The target is a peptidase, or possibly one domain of it, from an unclassified Streptomyces. The binder is a nanobody, numbered here sequentially along its chain rather than by an antibody scheme.

Target sequence: MTVKRYPVAPGVRLNVRSGPGTRYGIVKVLPEGVSVPVNCQTPGTWVTGTYGTTNIWDNIGNGEYVSDAYVKTGSDGYVTVRCA

Starting nanobody: QVQLVETGGGLVQPGGSLRLSCAASGFDIGRVLMGWARQVPGKGLEWVSYIDGSGYTDYQDSVKGRFTISRDNAKSTVYLQMNSLKPEDTAVYYCATNDGEIVGIGSVTSWGQGTQVTVSS

Predicted structure:
Amino acid sequence: MTVKRYPVAPGVRLNVRSGPGTRYGIVKVLPEGVSVPVNCQTPGTWVTGTYGTTNIWDNIGNGEYVSDAYVKTGSDGYVTVRCA
Amino acid sequence: QVQLVETGGGLVQPGGSLRLSCAASGFDIGRVLMGWARQVPGKGLEWVSYIDGSGYTDYQDSVKGRFTISRDNAKSTVYLQMNSLKPEDTAVYYCATNDGEIVGIGSVTSWGQGTQVTVSS
């Protein structure tokens, strides 16, 4: 099963959290100009970012979540499976 | 309840070195983005360096190769080693925490009092 990769908004360094919300700690920072694998998506904290206001969070690795507000999926909604 | 206290600033000649320390209390520095910003006279605040929860570091281009950020989680302290200092590095340096979604001044959740660094012959 192939996981699609989506670009992070141009010109930003995006914080990666340990869970789908702003109450989860920041575990790393993505450099500018990267794309991320979106393994699954889940609702969490509402965030207003480059691509609008959303509560969708993207799992990009084990224990690694970013707000979909900064990921260019081309959609306002879910583009892959919900996280379990 | 969050407190950040900077030390280590001072007057230094061009080419000199200083080591800044930021003693943090009230939170786990390993769970937030920690960093340094500076207020350059006549300019706004600018981000200098940060260290993330994994230990990854990054620097603005003007300080790369000269400044090194580090942390000691057991002492709840973040450091900025500043080598090869230039007059343009003169600024008030602030320790900062970031708890937003992107790195930037607008994402800072707590600031220290600042420590003055003056690079002058």

The site spans two stretches of strand and loop on the target, Val12 to Ser18 and Thr22 to Val29, along with nearby residues such as Val47 and Tyr70. All structures and changes in binding described here come from computation, not measurement.

Each mutant is made from, and compared with, the baseline: the best design up to that point. Substituted residues always belong to the nanobody.

## Mutant 1

The nanobody's Leu33 rests against target Val29, Ser54 shares a backbone hydrogen bond with target Val27, and Tyr56 has no consistent contact. What happens with proline in place of Leu33, alanine in place of Ser54 and threonine in place of Tyr56?

Prediction: The mutant is far less likely to bind, and the model cannot place it reliably. Proline may distort the backbone, though any of the three substitutions could be responsible.

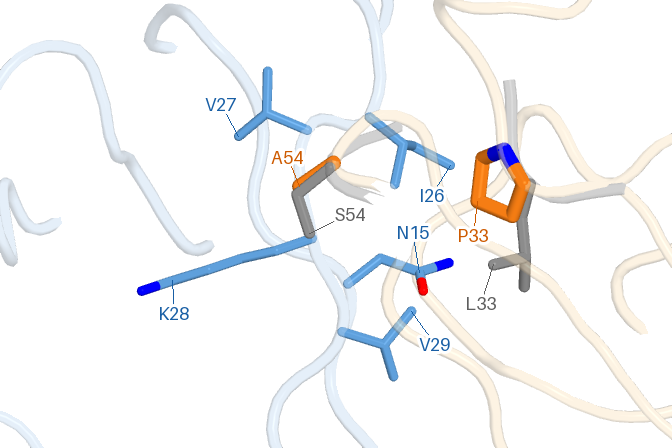
Pro33 and Ala54, overlaid on the baseline pose near target Ile26 to Val29, with old side chains gray, new ones orange and target residues blue. These views use one predicted model apiece and draw its polar contacts as dashes; the discussion ignores those that don't recur across predictions.

## Mutant 2

Asp52 lies against target Lys28, and Asn98 hydrogen-bonds to target Asn15. What is the effect of serine in place of Asp52 and glycine in place of Asn98?

Prediction: The pair is predicted to be damaging, and the pose becomes uncertain. Glycine has no side chain to bond with Asn15, which may contribute.

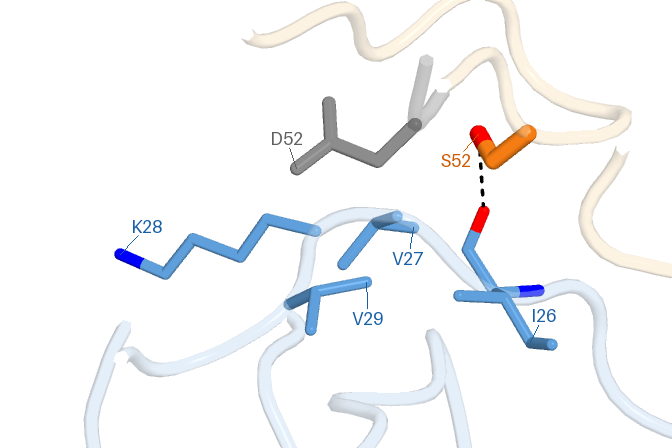
Serine in place of Asp52, with target Ile26 to Val29.

## Mutant 3

Asp52 and Ser54 meet target Lys28 and Val27, respectively. How does the nanobody fare with leucine in place of Asp52 and tryptophan in place of Ser54?

Prediction: The modelled interface deteriorates, with no dependable pose. Two bulkier side chains so close together may crowd the target strand.

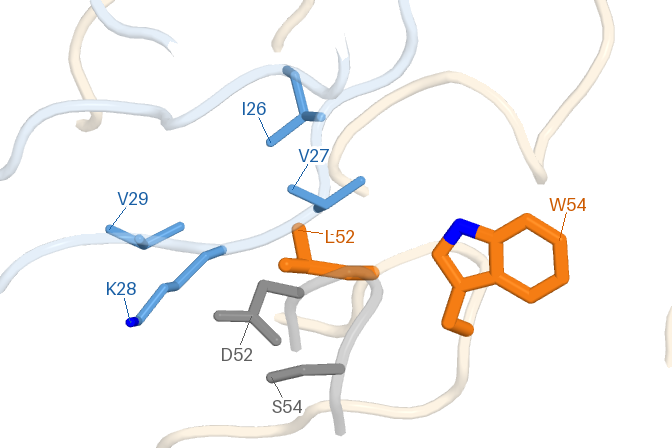
Leu52 and Trp54 in place of aspartate and serine, with target Ile26 to Val29.

## Mutant 4

Ser54 bonds to target Val27 through its backbone, while Asp58 has no regular partner. What follows from threonine in place of Ser54 and arginine in place of Asp58?

Prediction: By the model, binding is much less likely, and no clear complex emerges. The charge reversal at 58 is the more drastic change, but the original contacts do not explain the loss.

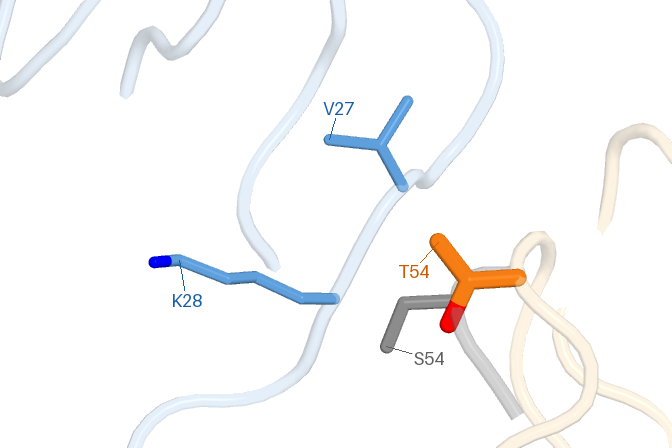
Threonine in place of Ser54, with target Val27 and Lys28.

## Mutant 5

Tyr50 touches target Val29, Ser54 bonds to target Val27, and Asn98 bonds to target Asn15. What about tryptophan in place of Tyr50, aspartate in place of Ser54 and serine in place of Asn98?

Prediction: The combination is predicted to be very damaging, leaving the pose unresolved. A larger ring, an added charge and a shorter hydrogen-bonding side chain are all possible causes.

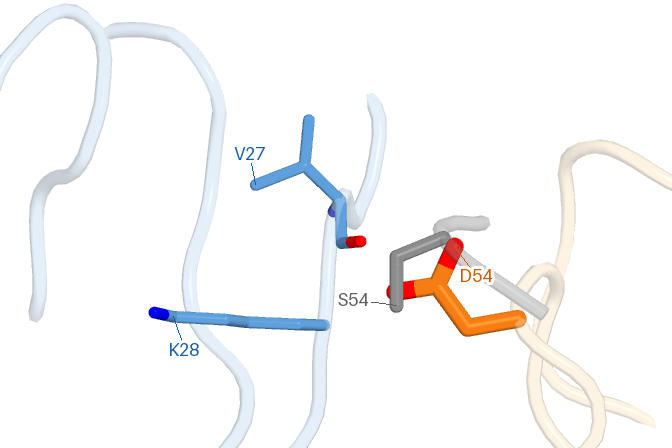
Aspartate in place of Ser54, with target Val27 and Lys28.

## Mutant 6

Tyr50 leans on target Val29, while Asp99 holds target Arg17 through a salt bridge and a backbone hydrogen bond. What results from glutamate in place of Tyr50 and tyrosine in place of Asp99?

Prediction: The modelled interface deteriorates sharply, and the nanobody finds no settled position. Putting a charge beside nonpolar Val29 and removing one beside Arg17 could both be costly.

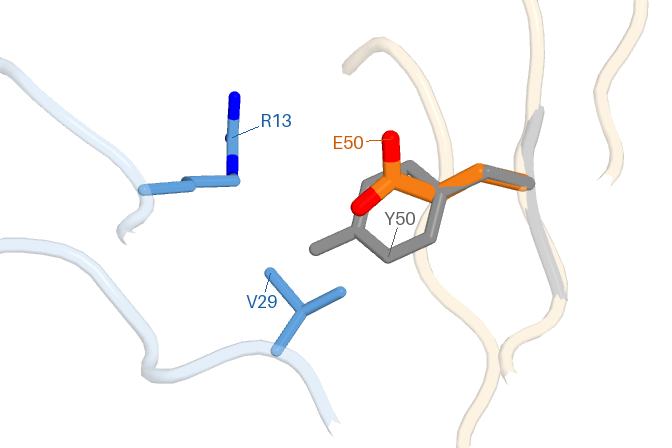
Glutamate in place of Tyr50, overlaid on the baseline pose with target Arg13 and Val29.

## Mutant 7

Leu33 touches target Val29, and the Gly100 backbone bonds to target Asn15 and Arg17. Glu101 pairs with the Asn15 backbone, forms a salt bridge with Arg17 and lies against target Val47 and Tyr70. What happens with tyrosine in place of Leu33, tryptophan in place of Gly100 and serine in place of Glu101?

Prediction: This mutant is much less likely to bind, by the model, and its placement is unreliable. Serine cannot supply glutamate's charge or reach, and the two new rings may not fit.

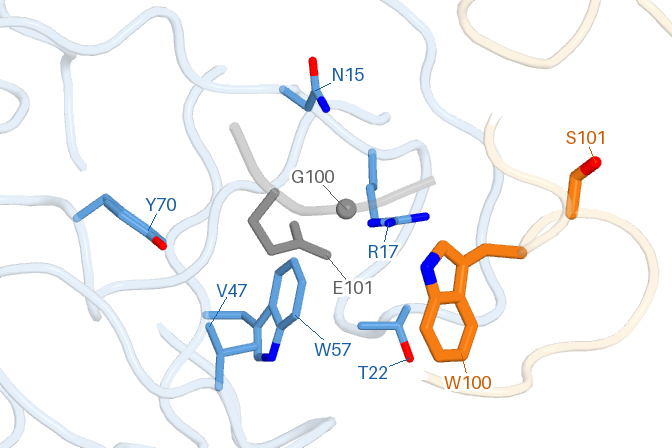
Trp100 and Ser101, overlaid on the baseline pose near target Asn15, Arg17, Val47 and Tyr70.

## Mutant 8

Neither Tyr56 nor Ser107 touches the target consistently. What is the effect of phenylalanine in place of Tyr56 and aspartate in place of Ser107?

Prediction: Together they are predicted to be highly damaging, with no trustworthy pose. The contacts offer no explanation.

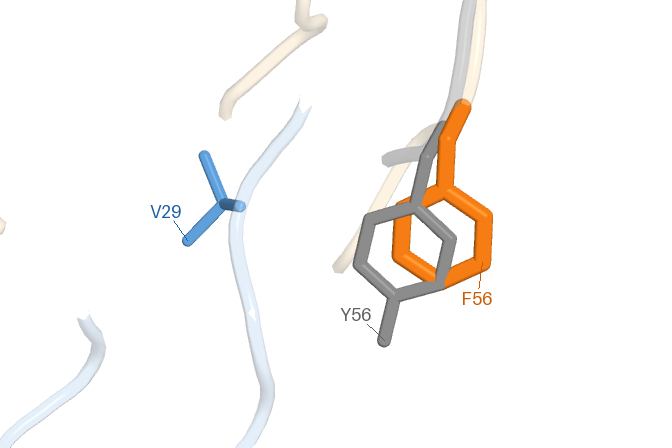
Phenylalanine in place of Tyr56, with target Val29.

## Mutant 9

Asp99 forms a salt bridge with target Arg17, and Ile102 nestles against target Val12, Leu14 and Tyr70. What follows from glutamate in place of Asp99 and glycine in place of Ile102?

Prediction: The modelled interface deteriorates badly, and the pose is in doubt. Glutamate retains the charge, so the likelier cause is glycine leaving a hydrophobic patch uncovered.

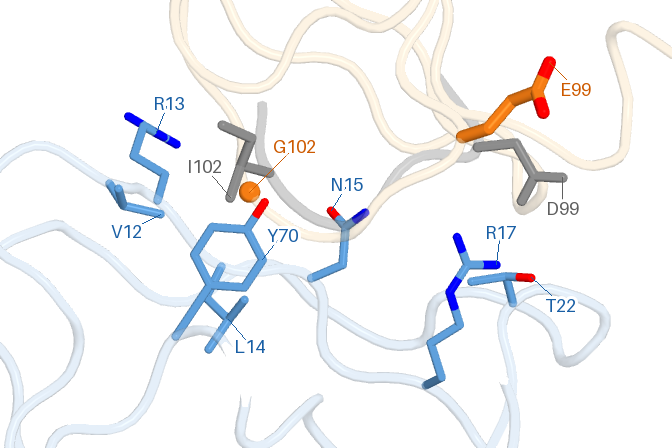
Glu99 and Gly102 in place of aspartate and isoleucine, with target Val12, Leu14, Arg17 and Tyr70.

## Mutant 10

Tyr50 contacts target Val29, and Gly100 makes backbone hydrogen bonds to target Asn15 and Arg17. How does the nanobody fare with tryptophan in place of Tyr50 and aspartate in place of Gly100?

Prediction: Binding becomes less likely, by the model, and no firm pose is found. Another acid near Arg17 is apparently not enough to help here. Trp50 also appears in mutant 5, but is isolated in neither.

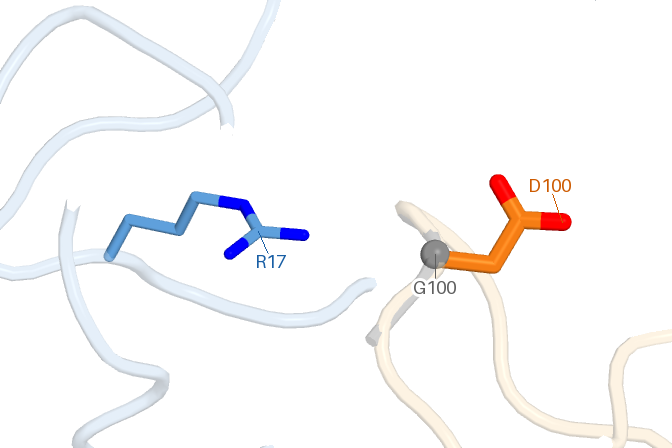
Aspartate in place of Gly100, with target Arg17.

## Mutant 11

Tyr50 meets target Val29, Asp58 has no lasting contact, and Ile102 sits against target Val12, Leu14 and Tyr70. What about arginine in place of Tyr50, phenylalanine in place of Asp58 and leucine in place of Ile102?

Prediction: The set is predicted to be severely damaging, and the complex is poorly defined. Arg50 might repel target Arg13, so the conservative leucine cannot be judged on its own.

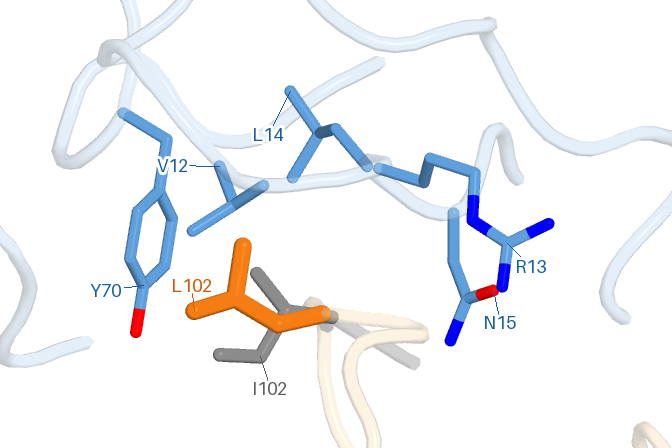
Leucine in place of Ile102, with target Val12 to Asn15 and Tyr70.

## Mutant 12

Tyr56 has no regular partner, and the Gly100 backbone bonds to target Asn15 and Arg17. What results from phenylalanine in place of Tyr56 and asparagine in place of Gly100?

Prediction: The modelled interface improves, and this mutant becomes the baseline. Asn100 keeps both backbone bonds, Phe56 still makes no consistent contact, and Ile102 loses touch with target Leu14. These contacts do not account for the gain.

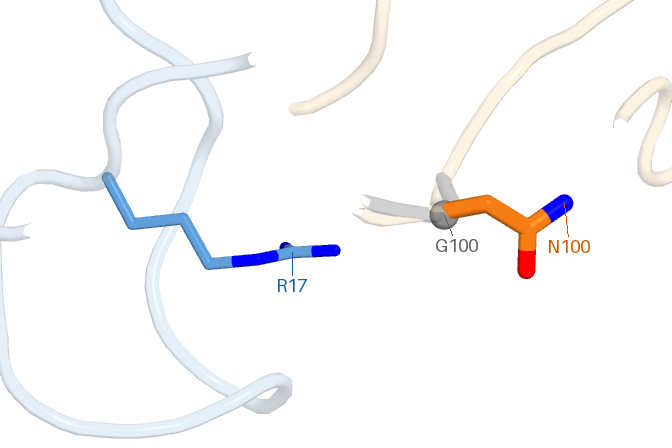
Asparagine in place of Gly100, with target Arg17.

## Mutant 13

Asp58 now grazes target Arg13, and Asn100 bonds through its backbone to target Asn15 and Arg17. What happens with asparagine in place of Asp58 and glycine in place of Asn100?

Prediction: The mutant is less likely to bind, by the model. Both positions keep their contacts, so the cause is unclear, although a weak attraction between Asp58 and Arg13 may be lost.

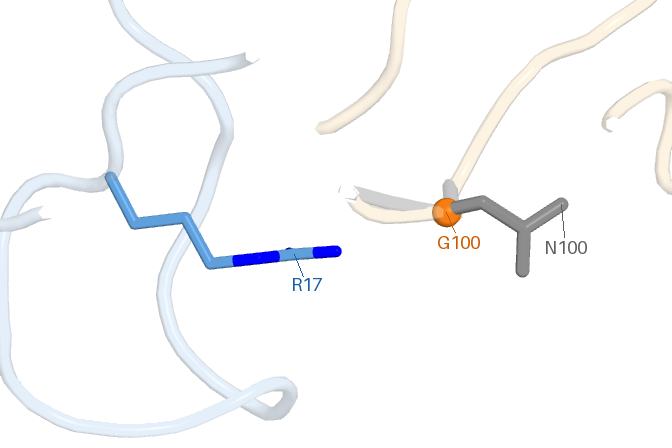
Glycine in place of Asn100, with target Arg17.

## Mutant 14

Ser54 brushes target Val27, while Asp99 and Glu101 both form salt bridges with target Arg17. What is the effect of isoleucine in place of Ser54, asparagine in place of Asp99 and glutamine in place of Glu101?

Prediction: The substitutions are predicted to be damaging. Ile54 lies against Val27, Asn99 hydrogen-bonds to Arg17, and Gln101 keeps its contacts with target Asn15, Val47 and Tyr70. However, both salt bridges disappear, and Asp52 parts from target Lys28. Since the amides largely preserve shape, the missing charge is a likely cause.

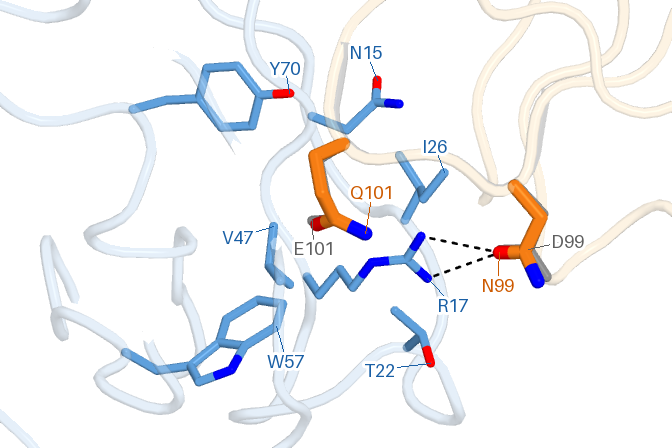
Asn99 and Gln101 in place of aspartate and glutamate, with target Asn15, Arg17, Val47 and Tyr70.

## Mutant 15

Asp52 rests on target Lys28, and the Asn100 backbone bonds to target Asn15 and Arg17. What follows from alanine in place of Asp52 and glycine in place of Asn100?

Prediction: The modelled interface improves greatly, and both substitutions enter the baseline. Gly100 keeps the backbone bonds, while Ala52 tucks against target Ile26 and Val27. Leu33 gains contact with Ile26, Ser54 with Val27 and Phe56 with Lys28, although Arg31 loses a bond to the target's Arg23 backbone.

A small, nonpolar residue at 52 probably lets CDR2 settle against the strand, as polar serine and larger leucine may not. Gly100 also features in the loss for mutant 13, which points toward alanine without isolating it.

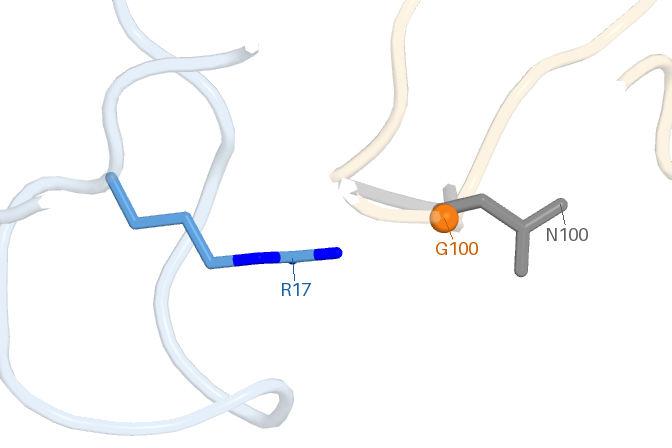
Glycine in place of Asn100, with target Arg17.

## Mutant 16

Ser54 touches target Val27 and hydrogen-bonds to its backbone, while Asp58 and Ser107 lack consistent contacts. What about arginine in place of Ser54, asparagine in place of Asp58 and aspartate in place of Ser107?

Prediction: The trio is predicted to be advantageous and joins the baseline. Arg54 stays against Val27, exchanging that hydrogen bond for bonds to the backbone of target Asn62 and Gly63. Gly53 gains a backbone bond with target Ile26. Asn58 and Asp107 have no regular partners, so arginine's long reach is a plausible explanation. Both appear in earlier losses, a reminder that a substitution cannot be judged apart from its companions.

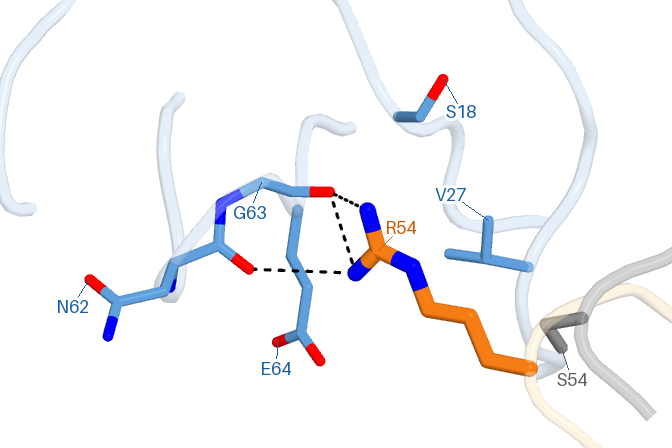
Arginine in place of Ser54, with target Val27, Asn62, Gly63 and Glu64.

## Mutant 17

Arg31 lies along target Arg23 and Gly25 and bonds to the backbone of Thr22 and Ile26, though it is near the like charge of Arg17. Tyr50 touches target Val29 and hydrogen-bonds to Arg13. What results from proline in place of Arg31 and phenylalanine in place of Tyr50?

Prediction: By the model, the mutant is far less likely to bind. Pro31 keeps only the backbone bond with Ile26, and Phe50 only the contact with Val29. The lost packing and hydrogen bonds seem to outweigh any relief from charge repulsion.

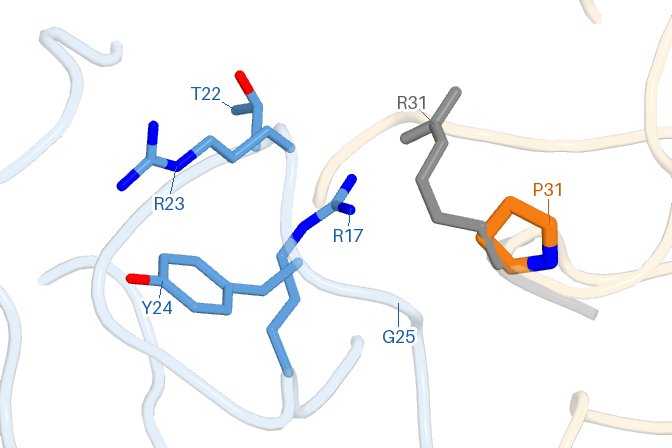
Proline in place of Arg31, with target Arg17 and Thr22 to Gly25.

## Mutant 18

Leu33 touches target Ile26 and Val29, and Ala52 touches Ile26 and Val27. What happens with phenylalanine in place of Leu33 and glutamine in place of Ala52?

Prediction: The modelled interface deteriorates markedly, and no reliable pose remains. Both side chains grow beside Ile26, where there is probably little room.

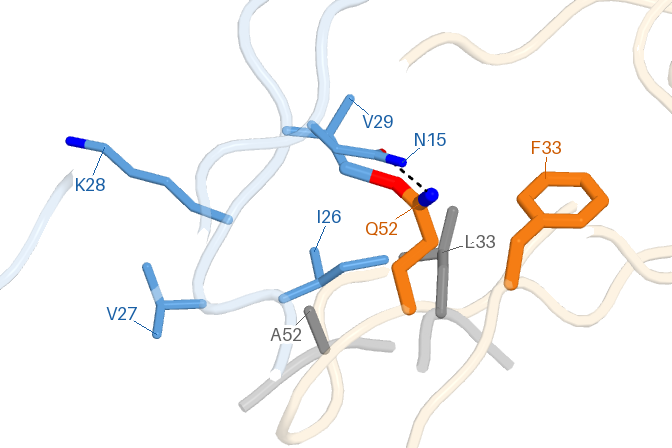
Phe33 and Gln52 in place of leucine and alanine, with target Asn15 and Ile26 to Val29.

## Mutant 19

Arg54 reaches target Val27, Asn62 and Gly63, and Asp99 forms a salt bridge with target Arg17. Val103 bonds through its backbone to target Arg13 and lies against both Arg13 and Val29. What is the effect of threonine in place of Arg54, tyrosine in place of Asp99 and isoleucine in place of Val103?

Prediction: The combination is predicted to be very damaging. Thr54 bonds to Val27 but no longer reaches Asn62 or Gly63, Tyr99 keeps only the backbone bond to Arg17, and Ile103 loses Val29 and some bonding to Arg13. Arg31 shifts its contacts, and Ile102 regains target Leu14. Losses at all three substituted positions probably add up.

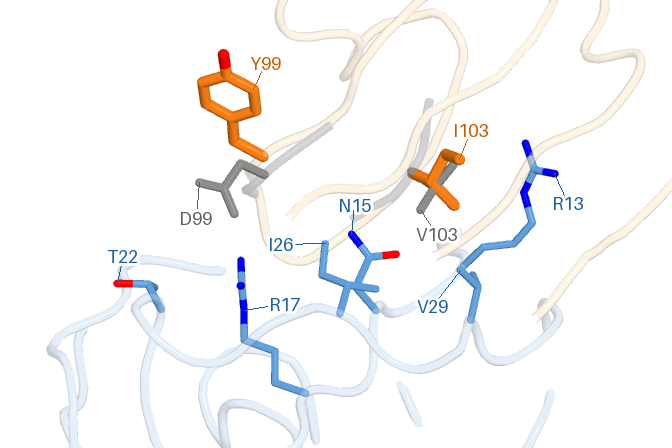
Ile103 and Tyr99 in place of valine and aspartate, with target Arg13, Arg17 and Val29.

## What the target wants

The best design overall is mutant 16, which has a confidently modelled interface and is predicted to be far more likely to bind than the starting nanobody. It carries five substitutions: Ala52, Arg54, Phe56, Asn58 and Asp107.

Final nanobody: QVQLVETGGGLVQPGGSLRLSCAASGFDIGRVLMGWARQVPGKGLEWVSYIAGRGFTNYQDSVKGRFTISRDNAKSTVYLQMNSLKPEDTAVYYCATNDGEIVGIGDVTSWGQGTQVTVSS

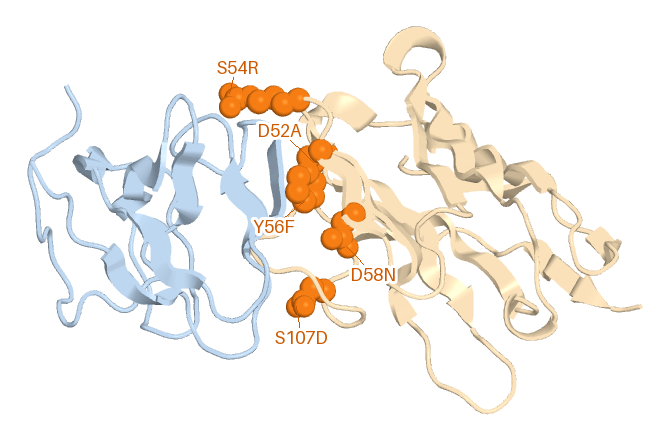
The final complex, with the target pale blue, the nanobody pale orange and side chains that differ from the start as orange spheres.

In CDR3, the predictions favor acids at 99 and 101 to hold target Arg17, Asn98 to bond with target Asn15, and a backbone that pairs with target Arg13 and Asn15. Glycine or asparagine preserves the backbone bonds at 100. Hydrophobic Ile102 covers target Val12 and Tyr70, while Val103 meets Arg13 and Val29.

Along target Ile26 to Val29, they favor a close, nonpolar fit from Leu33, a small Ala52 and Phe56. Longer polar side chains secure the edges: Arg31 along target Thr22 to Gly25, Tyr50 to Arg13, and Arg54 to the backbone of Asn62 and Gly63.

Because every mutant combines substitutions, the warnings are inferences. The predictions argue against removing the acids around Arg17, stripping the side chain from 102, adding bulk at 33 or 52, putting a charge at 50, or introducing proline at 31 or 33.